Recognizing a four-helix bundle with a small helical binder

The target is a four-helix bundle protein from the Patescibacteria group. Its site is a long helical surface where aromatic and aliphatic side chains lie among lysines and arginines. A binder must cover the nonpolar patches without leaving the neighboring charges buried and unpaired.

Target sequence: MTQTGKKYDLEERTAKFGESVIVLCRKVRQDNIISPIVNQLVRAATSVGANYMEANGASSRKDFINKIFICKKEIQETKHWLRMLKSSQPAID

Starting binder, 67 residues: MSDDRDRDRRESRSERRINRRILLIQAELAIVRLGEAEGREFFFEVFRGVFSERDVAEAFAEVAAEQ

This is the structural model for those sequences.
Amino acid sequence: MTQTGKKYDLEERTAKFGESVIVLCRKVRQDNIISPIVNQLVRAATSVGANYMEANGASSRKDFINKIFICKKEIQETKHWLRMLKSSQPAID
Amino acid sequence: MSDDRDRDRRESRSERRINRRILLIQAELAIVRLGEAEGREFFFEVFRGVFSERDVAEAFAEVAAEQ
């Protein structure tokens, strides 16, 4: 029997997102310039996951919409740190 | 012109995987909390200018098909 619950998929997707960020960070050679970028990427990415869980638990449509815009802000920050990491170590695949 | 291929070349494979996972989560939330029609409009509007329209549309279609 396959799982049919949509809530399980959301939590798993959120976990897989965090794992993907961790896997990427493990490929990065650390030094005094790159380590702060990796730290910020991890912080921003984990904040994205936390905000998704808050949005899923929103008490109203307005609350949900507001939390999604907070998630959007953290997503844009995550994309920024990913770009900085790529500029610092372009060999990352 | 293959703009999608050029964009793909600028982004690493790891970046594209991470971006796709974000989009799938957001599409699922939009559909579950707002319904498919309203969720689609909201999802596309929120991510306009953040991700390519192709990536946004593909992620939404994938999740909608699973619902």

All structures and effects on binding are computed, not measured. Each mutant is made from the best design so far and compared with it.

1. The first mutant combines R to Q at position 21 with E to F at position 28. Its predicted binding is greatly impaired. Binder R21 originally lies against target K16 and F17, and binder E28 forms a salt bridge with target R13, which phenylalanine cannot do. The mutant finds no reliable pose, and the two swaps cannot be judged separately.

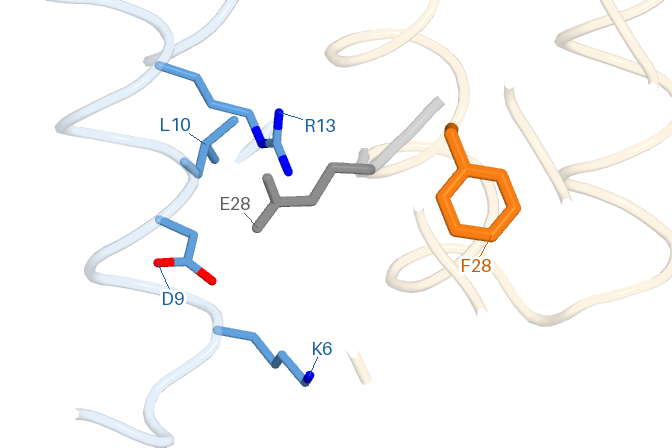
E to F at position 28, laid onto the earlier pose near target D9, L10 and R13, with the old side chain gray, the new one orange and target residues blue. Here and below, any dashes link polar atoms that lie close in one sampled model; the text goes by what most predictions agree on, which may be fewer bonds.

2. Consider L to F at position 29. Predicted affinity falls steeply. The leucine nestles among target L10, Y52, N56 and F64. The ring also reaches A55 and I68, but binder Q26 and V46 lose touch with I68, suggesting that its bulk displaces its neighbors.

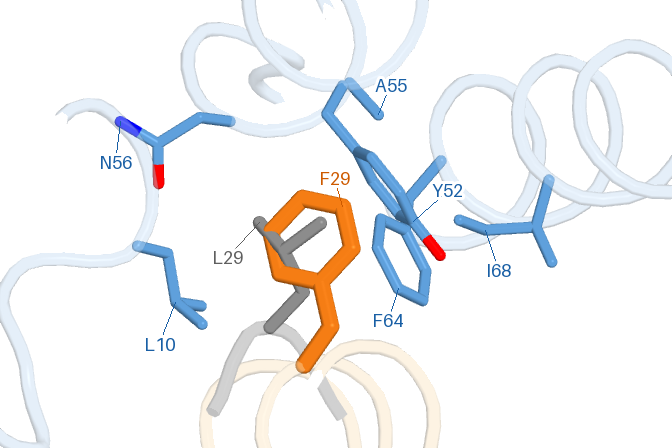
L to F at position 29, among target L10, Y52, F64 and I68.

3. Two swaps are made: E to G at position 28 and L to Q at position 29. Modelled binding declines. Glycine gives up the salt bridge to target R13. Glutamine hydrogen-bonds to the backbone of target Y52 but leaves L10 and N56, and the binder shifts. Either the lost charge or the lost nonpolar cover could be responsible.

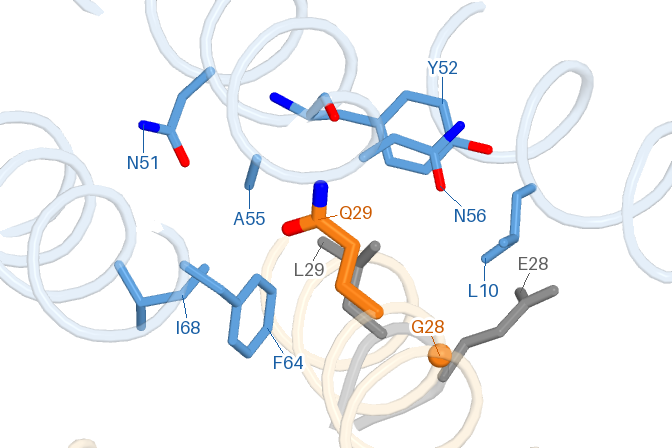
E to G at position 28 and L to Q at position 29, near target L10, Y52 and F64.

4. For predicted binding, E to A at position 28 is highly detrimental. No dependable pose remains. This swap isolates the glutamate and implies that its pairing with target R13 helps locate the binder, despite the like charge of target D9 nearby. Why the glycine-bearing mutant suffers less is unclear.

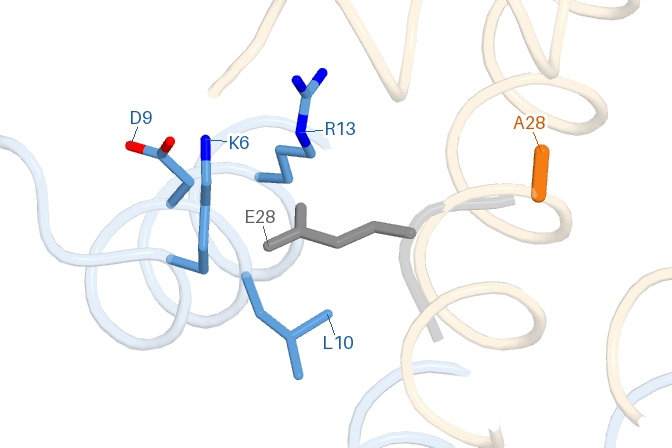
E to A at position 28, laid onto the earlier pose beside target D9 and R13.

5. With R to P at position 13, the binder is predicted to bind much more tightly. Proline still touches target D93 but surrenders the arginine's salt bridge to it, so the contacts hardly explain the gain. Proline may instead steady the start of the binder's second helix. The swap is carried forward.

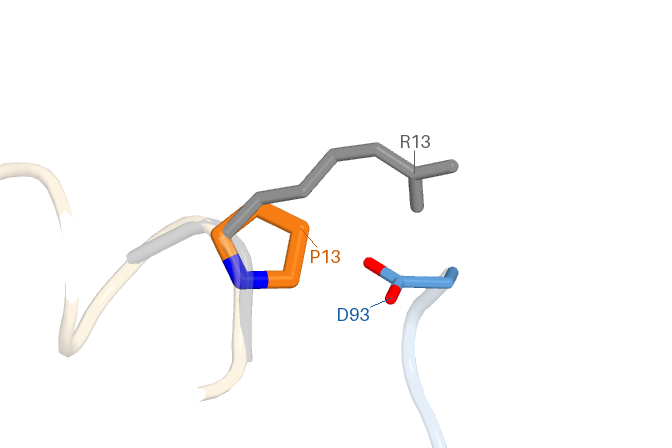
R to P at position 13, next to target D93.

6. The next mutant has I to A at position 22 and is an equivalent binder by prediction. Alanine touches target F17 and I75 just as isoleucine does, so the larger side chain seems dispensable. Isoleucine stays.

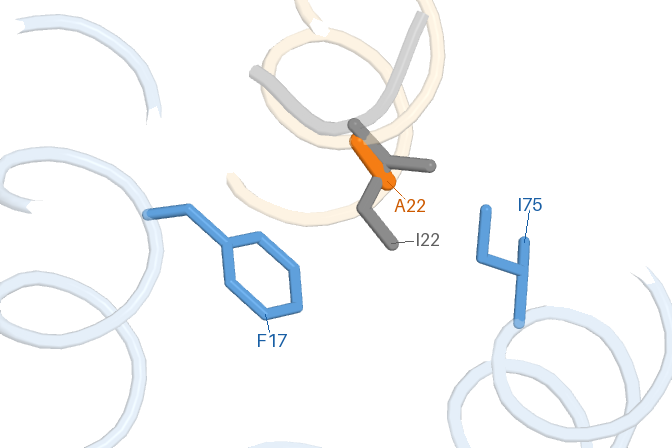
I to A at position 22, facing target F17 and I75.

7. Take I to D at position 18 with E to I at position 28. Computed affinity drops sharply, and no credible pose emerges. Binder I18 had covered target F17, S20, V21, L24 and L82, a largely nonpolar patch ill suited to a carboxylate. The salt bridge to target R13 is also removed, which may suffice to explain the loss.

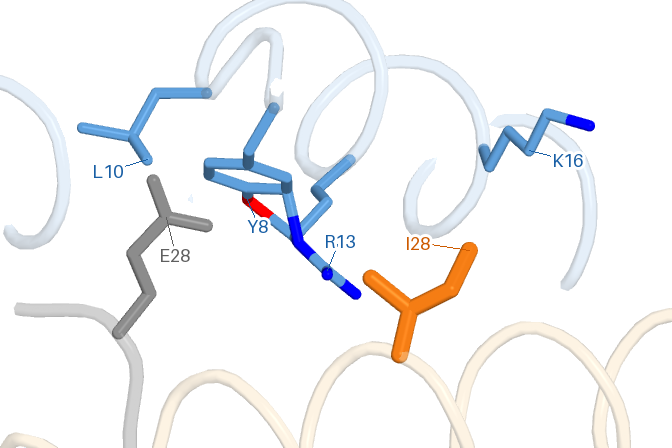
E to I at position 28, laid onto the earlier pose near target Y8, L10 and R13.

8. The binder receives I to A at position 25 and F to L at position 42. Predicted binding improves. Residue 25 leaves target F17, stays against R13 and Y52, and gains a backbone hydrogen bond to Y52. Residue 42 releases target F69 while keeping F64, I65 and I68. Smaller side chains may let the helices settle closer, though neither swap is tested alone. Both are kept.

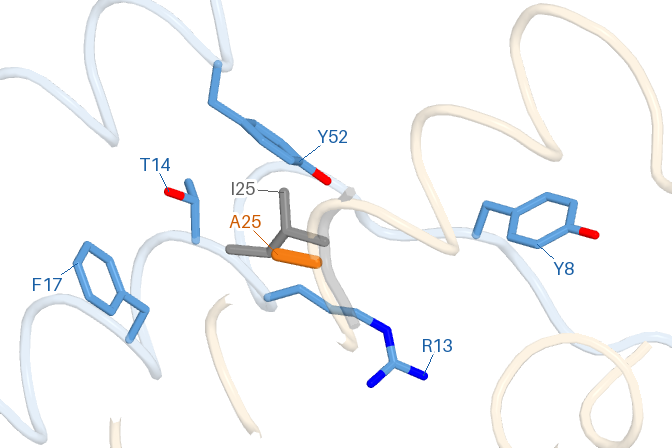
I to A at position 25, near target R13, F17 and Y52.

9. Together, E to W at position 15 and A to F at position 30 are strongly detrimental to modelled binding. Tryptophan trades a salt bridge with target K86 for contact with L82 and K86. Phenylalanine reaches target I68, where alanine only grazed F64. Binder S14 meanwhile loses its hold on target L24 and D93, so one or both rings may be too large.

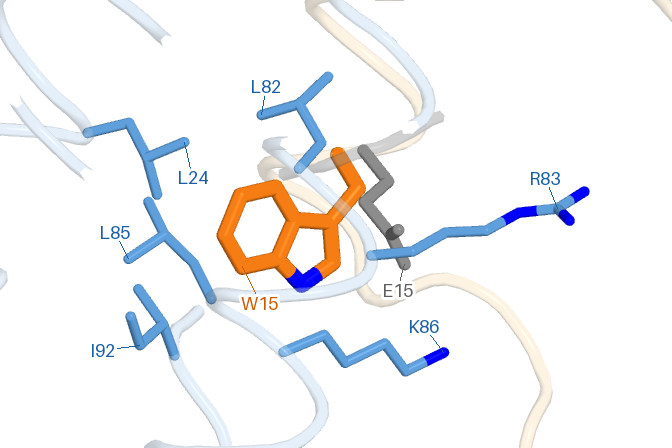
E to W at position 15, near target L82 and K86.

10. With Q to M at position 26 and A to I at position 30, the binder is expected to bind more tightly. Methionine keeps the glutamine's contacts with target Y52 and I75 and adds I68 and C71. Isoleucine rests against target F64 and I68. The pair probably fills this hydrophobic stretch more completely, and both swaps are carried forward.

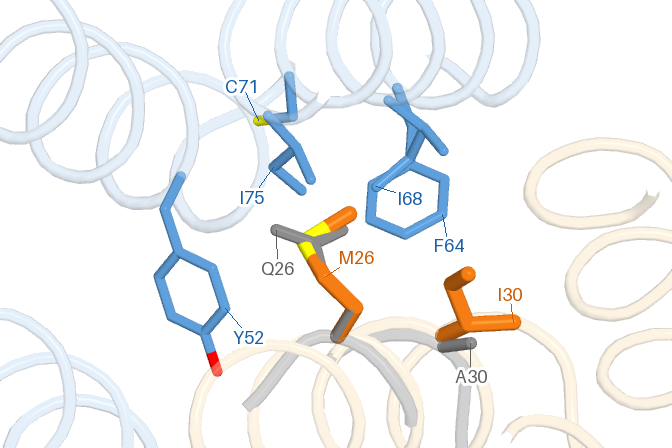
Q to M at position 26 and A to I at position 30, against target Y52, F64, I68, C71 and I75.

11. The mutant with R to Y at position 9 has about the same predicted affinity. Arginine only brushes target K86, whereas tyrosine lies against target R83. Binder E15 loses its salt bridge to K86, and these peripheral changes may cancel.

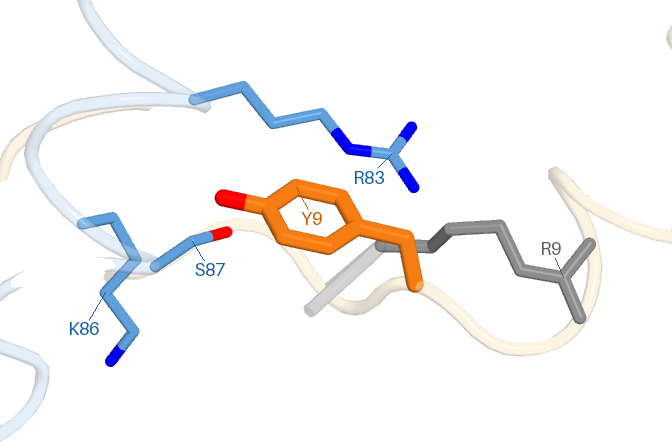
R to Y at position 9, near target R83 and K86.

12. Consider I to V at position 22 with V to F at position 46. Computed affinity is neither raised nor lowered. Residue 22 loses target V48. The new ring adds target I65 to the valine's contacts with I68, F69 and K72, while binder L42 leaves F69. The packing appears merely redistributed.

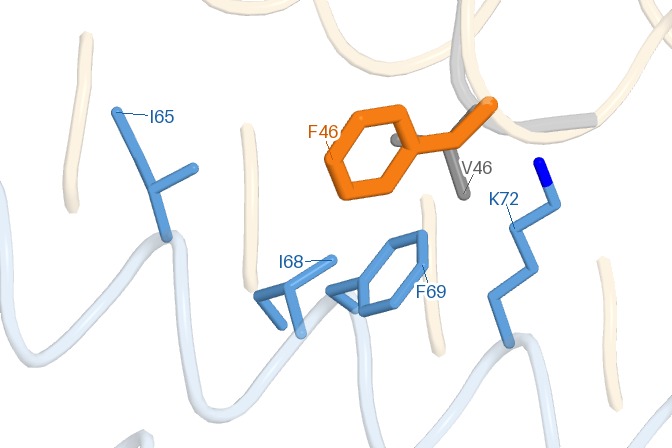
V to F at position 46, against target I65, I68, F69 and K72.

13. A swap of R to E is made at position 33. Predicted binding is essentially unchanged. The arginine's hydrogen bonds to the backbone of target N56 and A58 disappear, while contact with F64 persists. Those bonds apparently add little, perhaps because water can replace them.

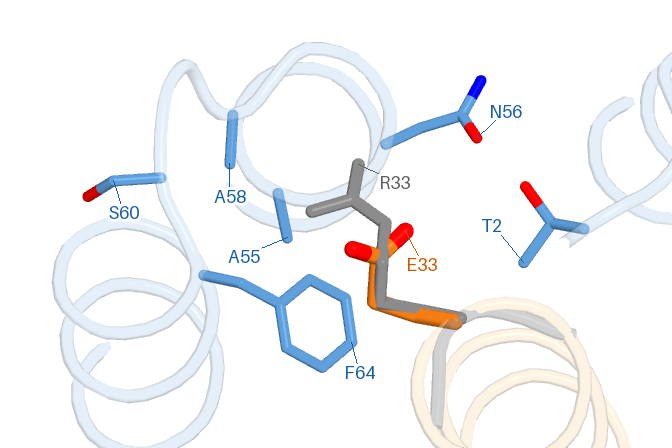
R to E at position 33, near target N56, A58 and F64.

14. As far as modelled binding goes, E to T at position 15 is neutral. Threonine drops the salt bridge to target K86 and makes no lasting contact. Loss of this ion pair is therefore unlikely to explain the result of mutant 9 by itself.

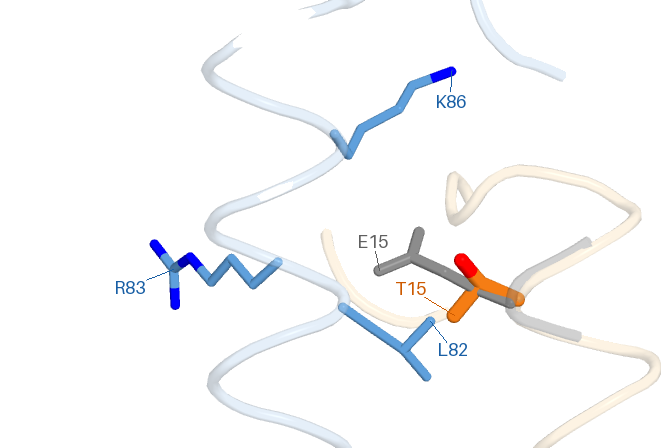
E to T at position 15, near target L82 and K86.

15. With D to M at position 8, the binder is predicted to bind about as tightly. The backbone hydrogen bond to target K86 survives, and methionine adds contact with K86 and S87. Nonpolar bulk seems to earn little at this polar edge.

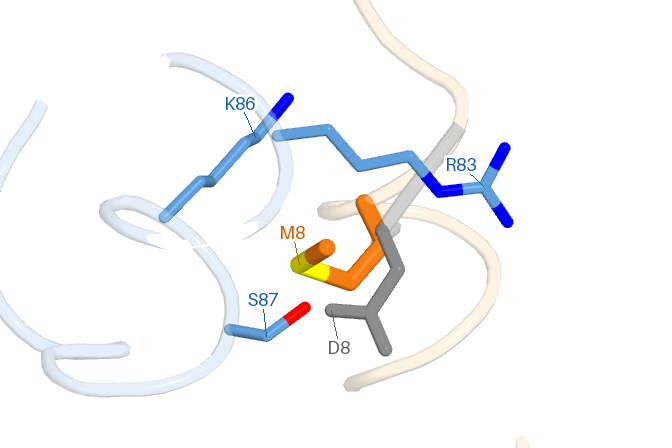
D to M at position 8, beside target K86 and S87.

16. The next mutant carries M to R at position 26 and E to P at position 28. Its predicted binding is severely impaired. Arginine hydrogen-bonds to the backbone of target V48 and stays by Y52, but abandons I68, C71 and I75. Proline touches target R13 without pairing with its charge and may distort the binder's helix. Either swap could account for the decline.

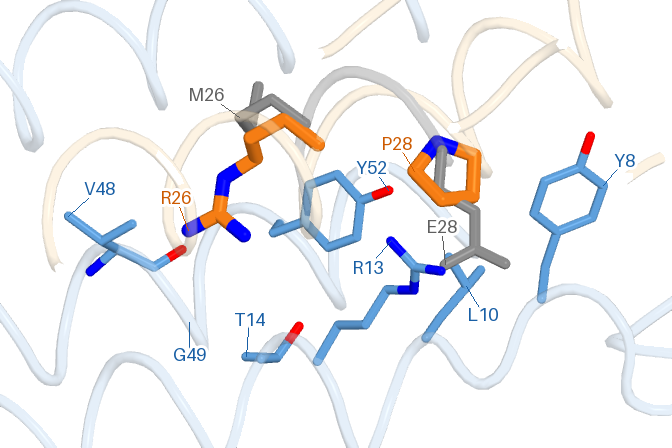
M to R at position 26 and E to P at position 28, near target R13, V48 and Y52.

17. Take R to Q at position 33. Computed affinity stays about level. Glutamine hydrogen-bonds to target N56 and keeps contact with F64, but loses the bond to A58. Charge seems unimportant here, since positive, negative and neutral side chains fare alike.

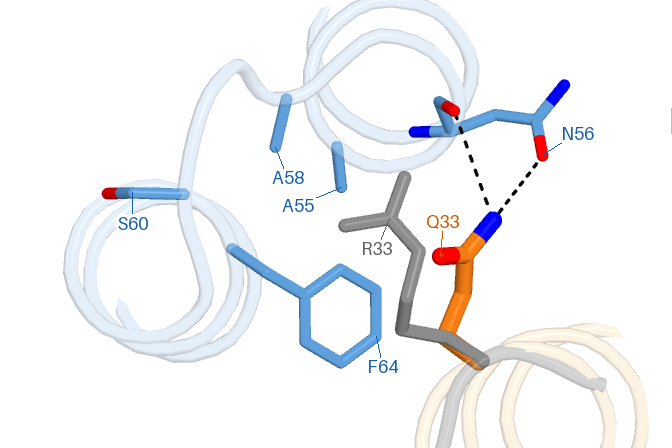
R to Q at position 33, near target N56, A58 and F64.

18. The binder receives R to W at position 7 and R to Q at position 9. The prediction shows no appreciable change in binding. Residue 7 loses hydrogen bonds to target K86 and P90, leaving tryptophan a glancing contact with K86, and residue 9 loses its faint touch on K86. This end of the binder appears to contribute little.

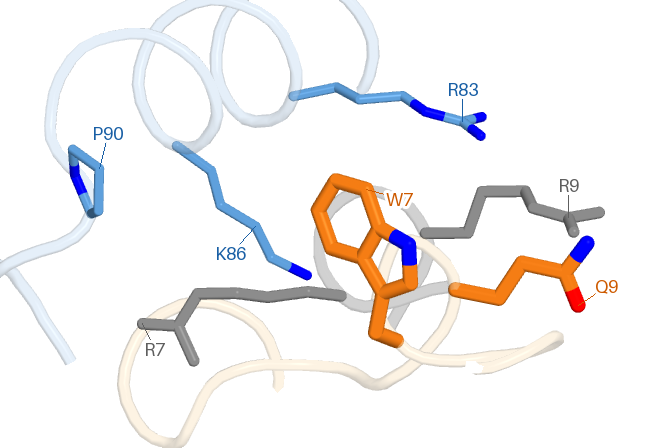
R to W at position 7 and R to Q at position 9, near target R83, K86 and P90.

The best design overall is mutant 10, which carries P13, A25, M26, I30 and L42. It has a confidently modelled interface and is predicted to bind far better than the starting design.

Final sequence: MSDDRDRDRRESPSERRINRRILLAMAELIIVRLGEAEGRELFFEVFRGVFSERDVAEAFAEVAAEQ

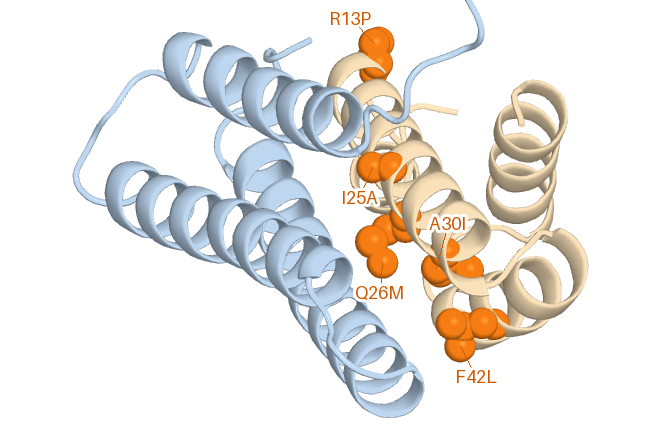
The whole final complex, with the target pale blue, the binder pale orange and the side chains that differ from the start as orange spheres.

The predictions favor a binder whose second helix combines one well-placed charge with closely fitted nonpolar side chains. The charge is glutamate at position 28, opposite target R13, and every mutant lacking it fares worse. Leucine at 29, with the pair of methionine at 26 and isoleucine at 30, covers the target surface around Y52, F64, I68 and I75. Alanine at 25 and leucine at 42 are favored together, as is proline at 13 on its own. Binder I18 covers the patch around target F17, though its contribution is never isolated.

Binder positions 7, 8, 9, 22, 33 and 46 tolerate the swaps tried, and position 15 accepts threonine. The predictions argue against removing the carboxylate at 28 or placing phenylalanine at 29. Less certainly, because these swaps come in pairs, they disfavor charges at 18 or 26, glutamine at 29, and large rings at 15 and 30.